# Reviewing a minibinder for histidyl-tRNA synthetase

The binder covers a patch of histidyl-tRNA synthetase from Bacilli where a lysine-rich helix lies beside beta strands, with hydrophobic side chains in the middle and charges around the rim. The 75-residue minibinder meets it with its second and third helices.

Target sequence: MLALEEEGIELDIEENLDLFIVTMGDQADRYAVKLLNHLRHNGIKADKDYLQRKIKGQMKQADRLGAKFTIVIGDQELENNKIDVKNMTTGESETIELDALVEYFKK

Starting binder: SIVMMRILKKAAKKLAKAAKTKSDDEFDREADRIFDEMNRELERRGAAGDKARANRYFAEIYLDLLLWRKRRRAQ

A model of the two together, with the target as the first chain:
């Protein structure tokens, strides 16, 4: 029986990332740059992948960075103006309009 | 697509099994192998048009398993 209580990871938490933006496709990636700037201007600590990783790799990065929330943006999200905001602590998601993202973080 | 869902379900089962048994580094590498195998199988079975959907479902499952593993370690 293995002991599961020890954390093998020590982390110098110098910043708490609020949101990691995961993208699928070039259009979403370009949009996410604009979205990132907008979020940051509104005080939201957001980041995205700049290395064009596949979506699985971006999910790993979001987890490793300790993001409190993630969103996935692909062509459908841009077309429908809808995203699921995933709470990385609970694993629960909430569907909101893409335009309402700043308001989501102010509540 | 029935074909996509069957392929995805097989990949998800392998991923869940790996999540229960592998270290973090091994889980990540095994997840990459399973992901690549899933995509090759989609192409072989004529379901290449479903790759974007399957990749997204896979990535969501992968993230859920990462979070589950993290909660398990915290207990």
């Amino acid at each position: 029986m293995l002991a599961l209580e020890e954390e093998g990871i020590e982390l110098d938490i110098e910043e708490n990332l609020d949101l990691f933006i995961v993208t699928m496709g070039d259009q979403a990636d370009r949009y996410a740059v604009k979205l990132l700037n907008h979020l940051r201007h509104n005080g939201i600590k957001a980041d995205k992948d700049y290395l064009q990783r596949k979506i699985k790799g971006q999910m790993k990065q979001a987890d490793r960075l300790g993001a409190k929330f993630t969103i996935v943006i692909g062509d459908q999200e841009l077309e429908n103006n809808k995203i699921d905001v995933k709470n990385m602590t609970t694993g629960e998601s909430e569907t909101i309009e893409l335009d309402a993202l700043v308001e989501y973080f102010k509540k | 697509s029935i074909v996509m869902m069957r392929i995805l379900k097989k990949a998800a089962k392998k991923l869940a099994k790996a999540a229960k048994t592998k270290s973090d580094d091994e889980f990540d590498r095994e997840a990459d192998r399973i992901f690549d195998e899933m995509n090759r199988e989609l192409e072989r079975r004529g379901a290449a048009g479903d790759k974007a959907r399957a990749n997204r479902y896979f990535a969501e499952i992968y993230l859920d398993l990462l979070l589950w593993r993290k909660r398990r370690r915290a207990q």

All structures here are computed, and every change in binding is a model's prediction, with nothing measured. Each round makes substitutions in the binder's best version so far, called the reference, which begins as the starting sequence.

## Asp28Tyr + Asp32Tyr

With Asp28Tyr + Asp32Tyr, predicted binding gets far worse. Both aspartates, on helix 2, form salt bridges with target Lys56, and Asp28 also pairs with target Lys60. The tyrosine variant has no reliable placement, plausibly because bulky neutral rings replace both charges.

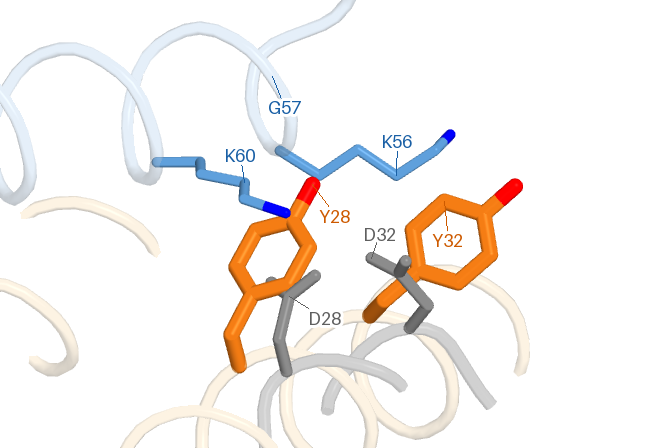
Asp28Tyr + Asp32Tyr near target Lys56 and Lys60, with old side chains gray, new ones orange and target residues blue. Dashes in these pictures mark polar contacts in a single prediction; the description keeps to bonds found in a majority of the models.

## Arg56Lys + Lys70Arg

The Arg56Lys + Lys70Arg mutant looks like a step backward in the prediction. On helix 3, Arg56 touches target Met24 and Val72 and pairs with Glu77, while Lys70 pairs with target Asp63. Both charges survive, yet the docking becomes uncertain, so side-chain shape may matter at either site.

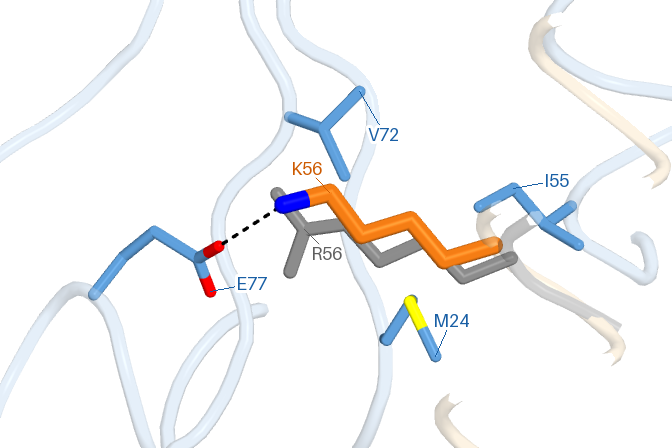
Arg56Lys near target Met24, Val72 and Glu77.

## Arg56Ile + Glu60Trp

Arg56Ile + Glu60Trp greatly stabilizes the modelled complex. Ile56 gives up the salt bridge to target Glu77 but nestles against Met24, Ile55 and Val72. Where Glu60 only grazed target Met59 and Lys86, Trp60 rests against both, plus Ile71 and Val72. Hydrophobic side chains probably suit this largely nonpolar center better than charges, though their separate contributions are unknown. This variant becomes the reference.

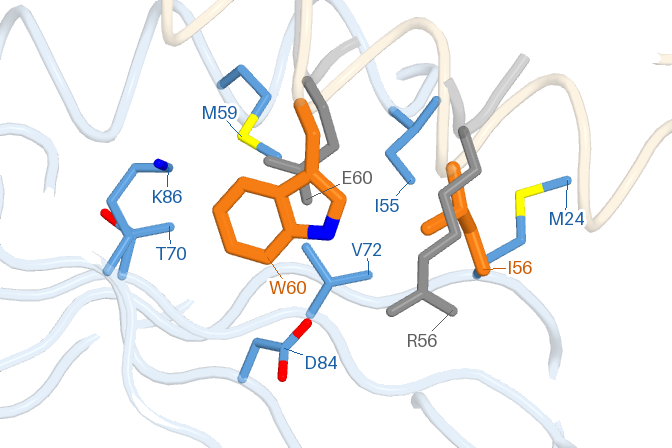
Arg56Ile + Glu60Trp among target Met24, Ile55, Met59, Val72 and Lys86.

## Lys70Leu

Taken alone, Lys70Leu is predicted to bind far less tightly than the reference. The salt bridge to target Asp63 disappears, and leucine, a poor partner for a carboxylate, finds no lasting contact in exchange.

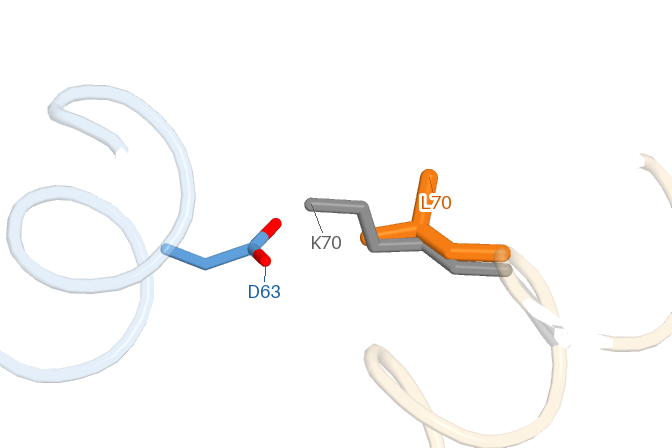
Lys70Leu near target Asp63.

## Leu63Lys

When it comes to Leu63Lys, computed binding gets much worse. Leu63, on helix 3, sits among target Met59, Thr70, Lys86 and Met88. With lysine, the binder has no dependable position, probably because a positive charge is costly between methionines and beside another lysine.

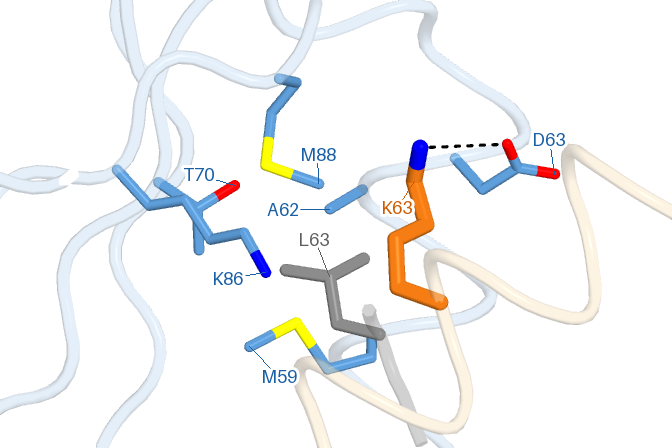
Leu63Lys among target Met59, Thr70, Lys86 and Met88.

## Asp32Pro

Asp32Pro looks like a large step backward in the model. Proline cannot keep the salt bridge to target Lys56 and, lacking a backbone NH, may distort helix 2. No convincing complex emerges.

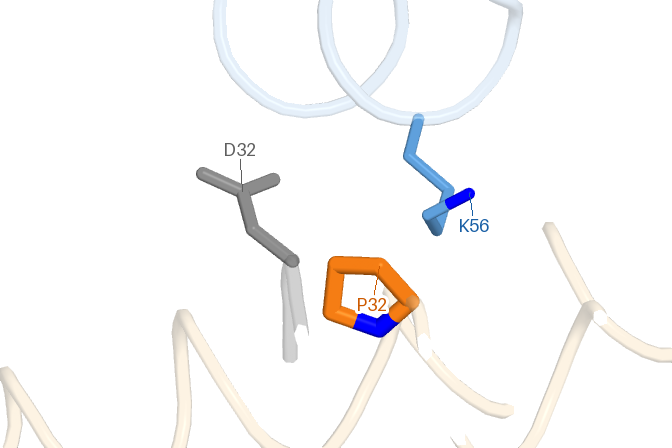
Asp32Pro near target Lys56.

## Leu63Phe + Leu66Tyr

Leu63Phe + Leu66Tyr strongly destabilizes the predicted complex. Phe63 keeps leucine's neighbors, and Tyr66 adds a contact with target Lys60 and a hydrogen bond to Asp63, which Leu66 simply touched. However, binder Asp28 loses its salt bridge to target Lys56, and binder Ala31 and Asp32 lose their packing against it. The added bulk may lever helix 2 away.

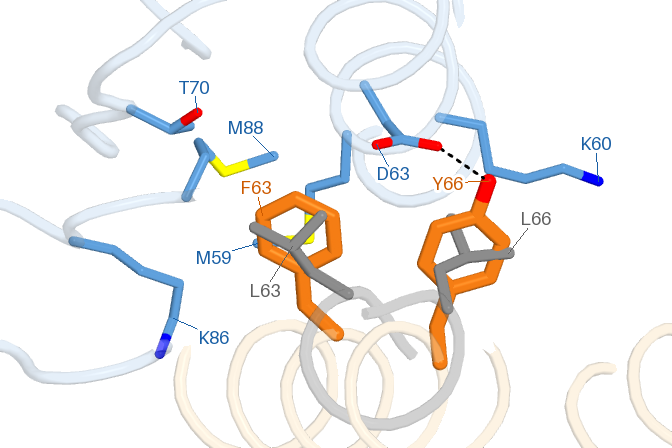
Leu63Phe + Leu66Tyr near target Met59, Lys60, Asp63 and Met88.

## Ala59Leu

On its own, Ala59Leu is expected to bind far less tightly than the reference. Ala59, on helix 3, fits against target Ile55 and Met59. The leucine variant cannot be placed with confidence, suggesting too little room even for a chemically compatible side chain.

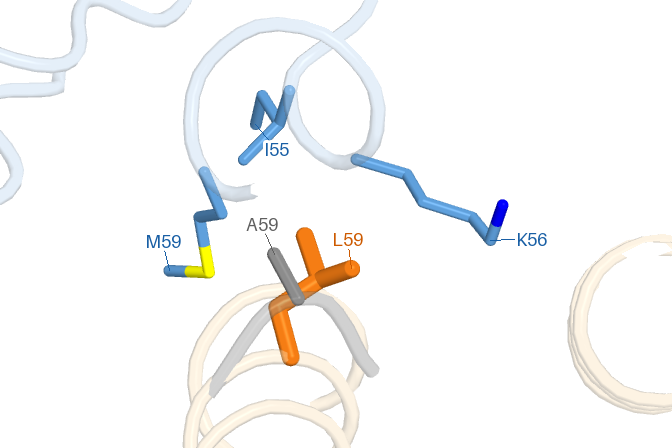
Ala59Leu near target Ile55 and Met59.

## Arg53Thr

With Arg53Thr, predicted binding stays about where it was. Either residue, on helix 3, only brushes target Gln76. Elsewhere, binder Asp28 gains a hydrogen bond involving the backbone with target Lys56, while binder Ala31 loses touch with that lysine. Arg53 stays.

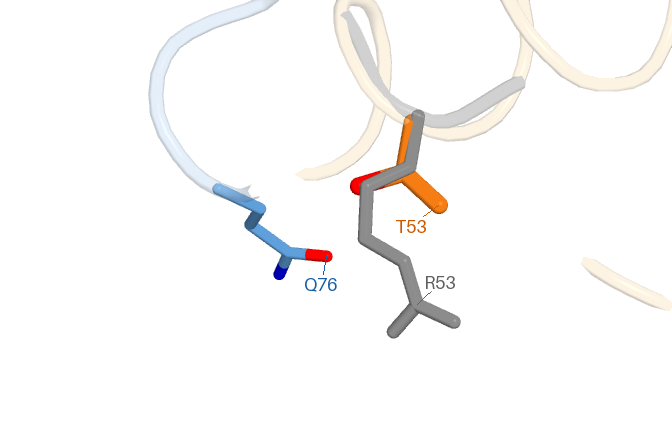
Arg53Thr near target Gln76.

## Asp32Asn + Asp64Glu

The Asp32Asn + Asp64Glu mutant looks like a major setback in the prediction. Asn32 still lies against target Lys56, trading the salt bridge for a hydrogen bond. Glu64, on helix 3, keeps aspartate's salt bridge to target Lys86 and adds packing. These modest changes do not explain so large a drop.

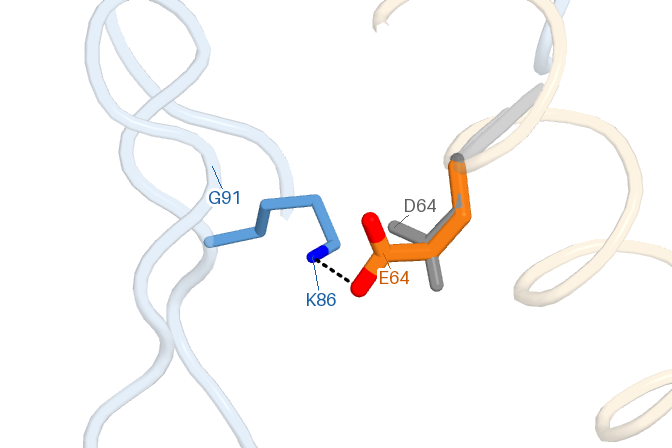
Asp64Glu near target Lys86 and Gly91.

## Asp32Ser

Asp32Ser leaves the modelled complex about as stable as before. A hydrogen bond to target Lys56 replaces aspartate's salt bridge and packing, so a negative charge appears dispensable here, and its loss alone is unlikely to explain the previous round. The reference keeps Asp32.

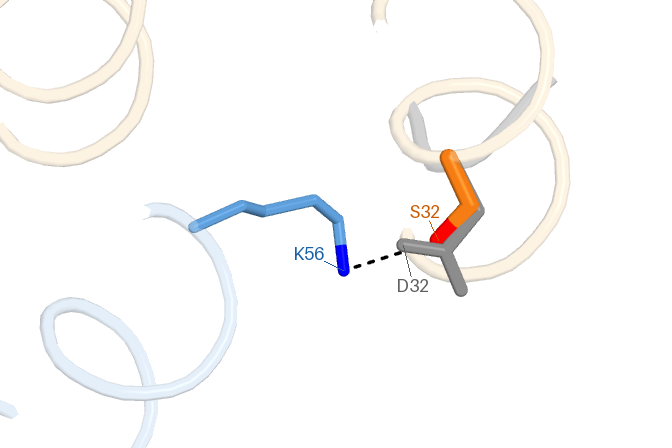
Asp32Ser near target Lys56.

## Tyr62Glu

By itself, Tyr62Glu may well bind as tightly as the reference, according to the model. Tyr62, on helix 3, lies across target Lys56, Met59 and Lys60, whereas Glu62 pairs with target Arg40 in a different binding pose. The tie therefore says little about glutamate at the original site, and Tyr62 stays.

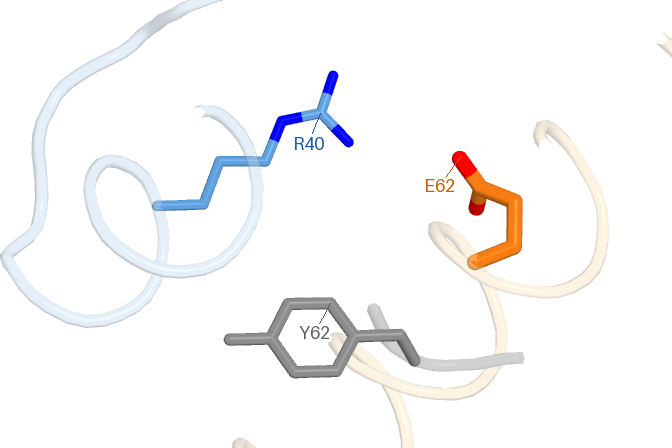
Tyr62Glu near target Arg40, with the old binder laid onto the new pose.

## Asp32Arg

As for Asp32Arg, computed binding gets far worse. A long cation replaces the partner of target Lys56, and the docking becomes unreliable. Since neutral serine is tolerated, repulsion or bulk is a likelier cause than the missing salt bridge.

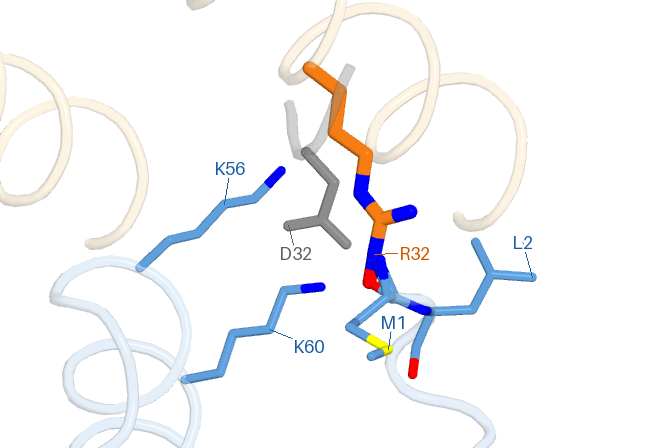
Asp32Arg with target Met1, Leu2, Lys56 and Lys60.

## Lys70Glu

Lys70Glu looks like a step backward in predicted binding. A like charge now sits close to target Asp63 in place of the salt bridge, although binder Trp60 gains contact with target Thr70. Neutral leucine fares worse still, so losing lysine's pairing probably matters more than repulsion.

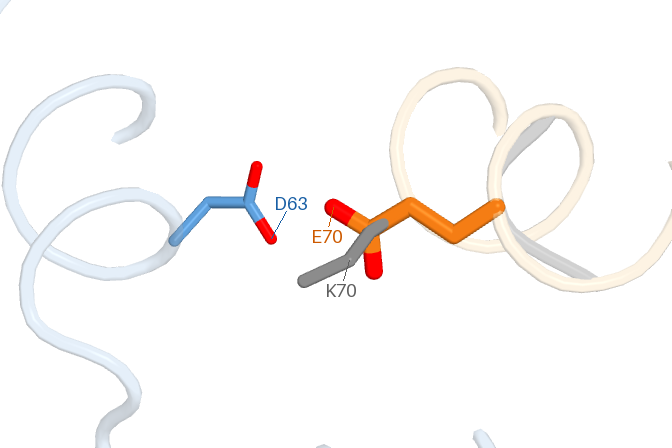
Lys70Glu near target Asp63.

## Asn55Leu

Asn55Leu leaves the predicted stability of the complex essentially unchanged. Both side chains lean from helix 3 onto target Met24, and the more hydrophobic one finds no further partner. Asn55 is retained.

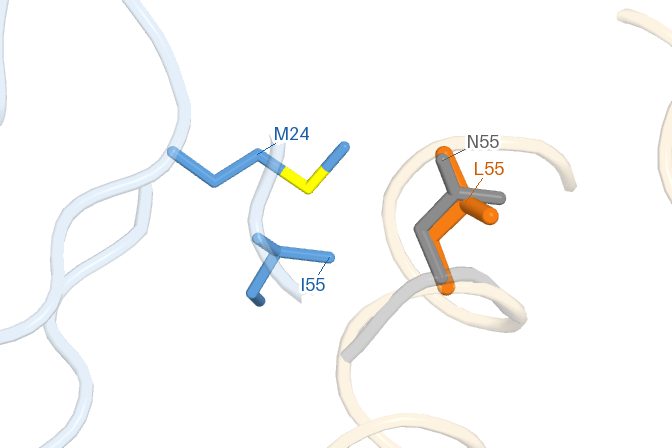
Asn55Leu near target Met24 and Ile55.

## Ala52Gln

Taken alone, Ala52Gln is predicted to bind more tightly than the reference. Ala52, on helix 3, hardly reaches target Met24. Gln52 lies against target Met24, Gly74 and Asp75, hydrogen bonding to the backbones of Met24 and Asp75 and to the Asp75 side chain. Its long reach and amide tip seem well matched to this polar edge. Binder Trp60 also gains contact with target Thr70, while binder Ile56 loses Met24. This variant becomes the reference.

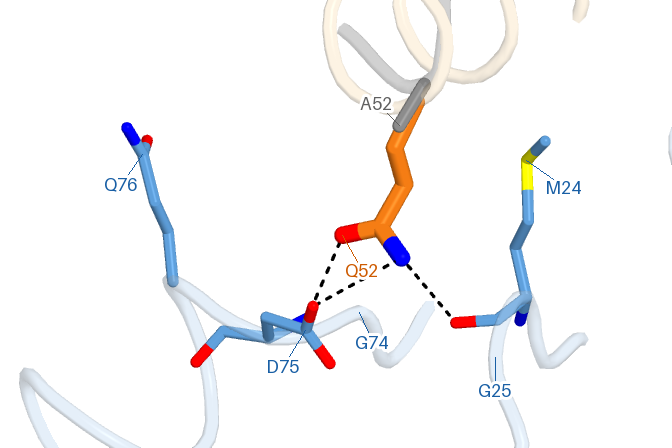
Ala52Gln near target Met24, Gly74 and Asp75.

## Ala59Gly

With Ala59Gly, predicted binding gets better. Glycine makes only slight contact with target Ile55 and Met59, where alanine was snug, and binder Ile56 shifts its contact from target Ile55 back to Met24. Given the leucine result, removing bulk may let helix 3 settle more favorably, despite glycine's usual cost to a helix. The substitution is kept.

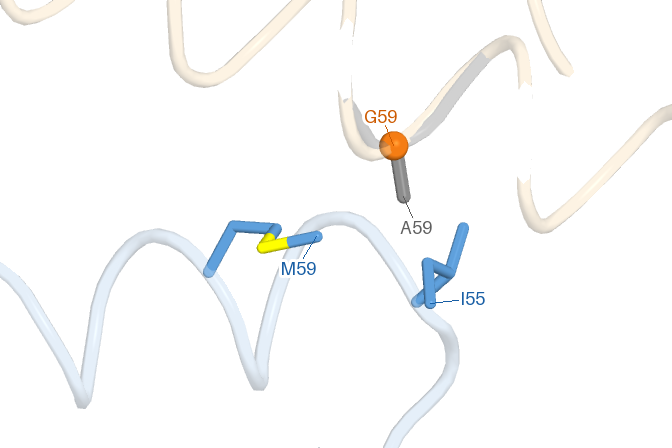
Ala59Gly near target Ile55 and Met59.

## The resulting design

The best design carries Ala52Gln + Arg56Ile + Ala59Gly + Glu60Trp. Its interface is modelled with confidence, and its predicted binding is far better than that of the starting binder.

Final binder: SIVMMRILKKAAKKLAKAAKTKSDDEFDREADRIFDEMNRELERRGAAGDKQRANIYFGWIYLDLLLWRKRRRAQ

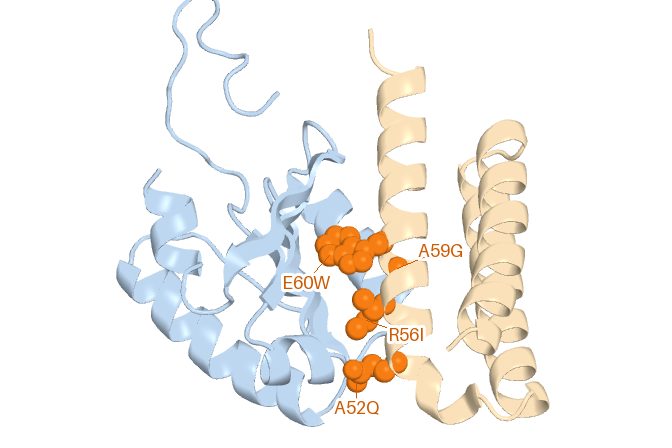
The whole final complex, with the target pale blue, the binder pale orange and side chains that differ from the start as orange spheres.

## What this target wants

The predictions favor a hydrophobic center on helix 3. Binder Ile56 and Trp60, tested only together, cover target Met24, Met59, Ile71 and Val72, and binder Leu63 extends that cover to Met88. Between them, binder position 59 does best with glycine.

Around the rim, they favor complementary polar groups: binder Gln52 at the target's Met24 backbone and Asp75, and binder Lys70 at target Asp63. Binder Asp28 and Asp32 meet the target's helical lysines, with serine also acceptable at 32, and binder Asp64 meets target Lys86, though neither 28 nor 64 is tested alone. Binder positions 53 and 55 tolerate the substitutions tried, although Arg53 reaches target Gln76 and Glu77 in the final model.

In the binder, the predictions argue against bulk at 59, a positive charge at 63, proline or arginine at 32, and replacing Lys70. They also disfavor paired aromatic substitutions at 28 and 32 or at 63 and 66, even where the larger rings add local contacts.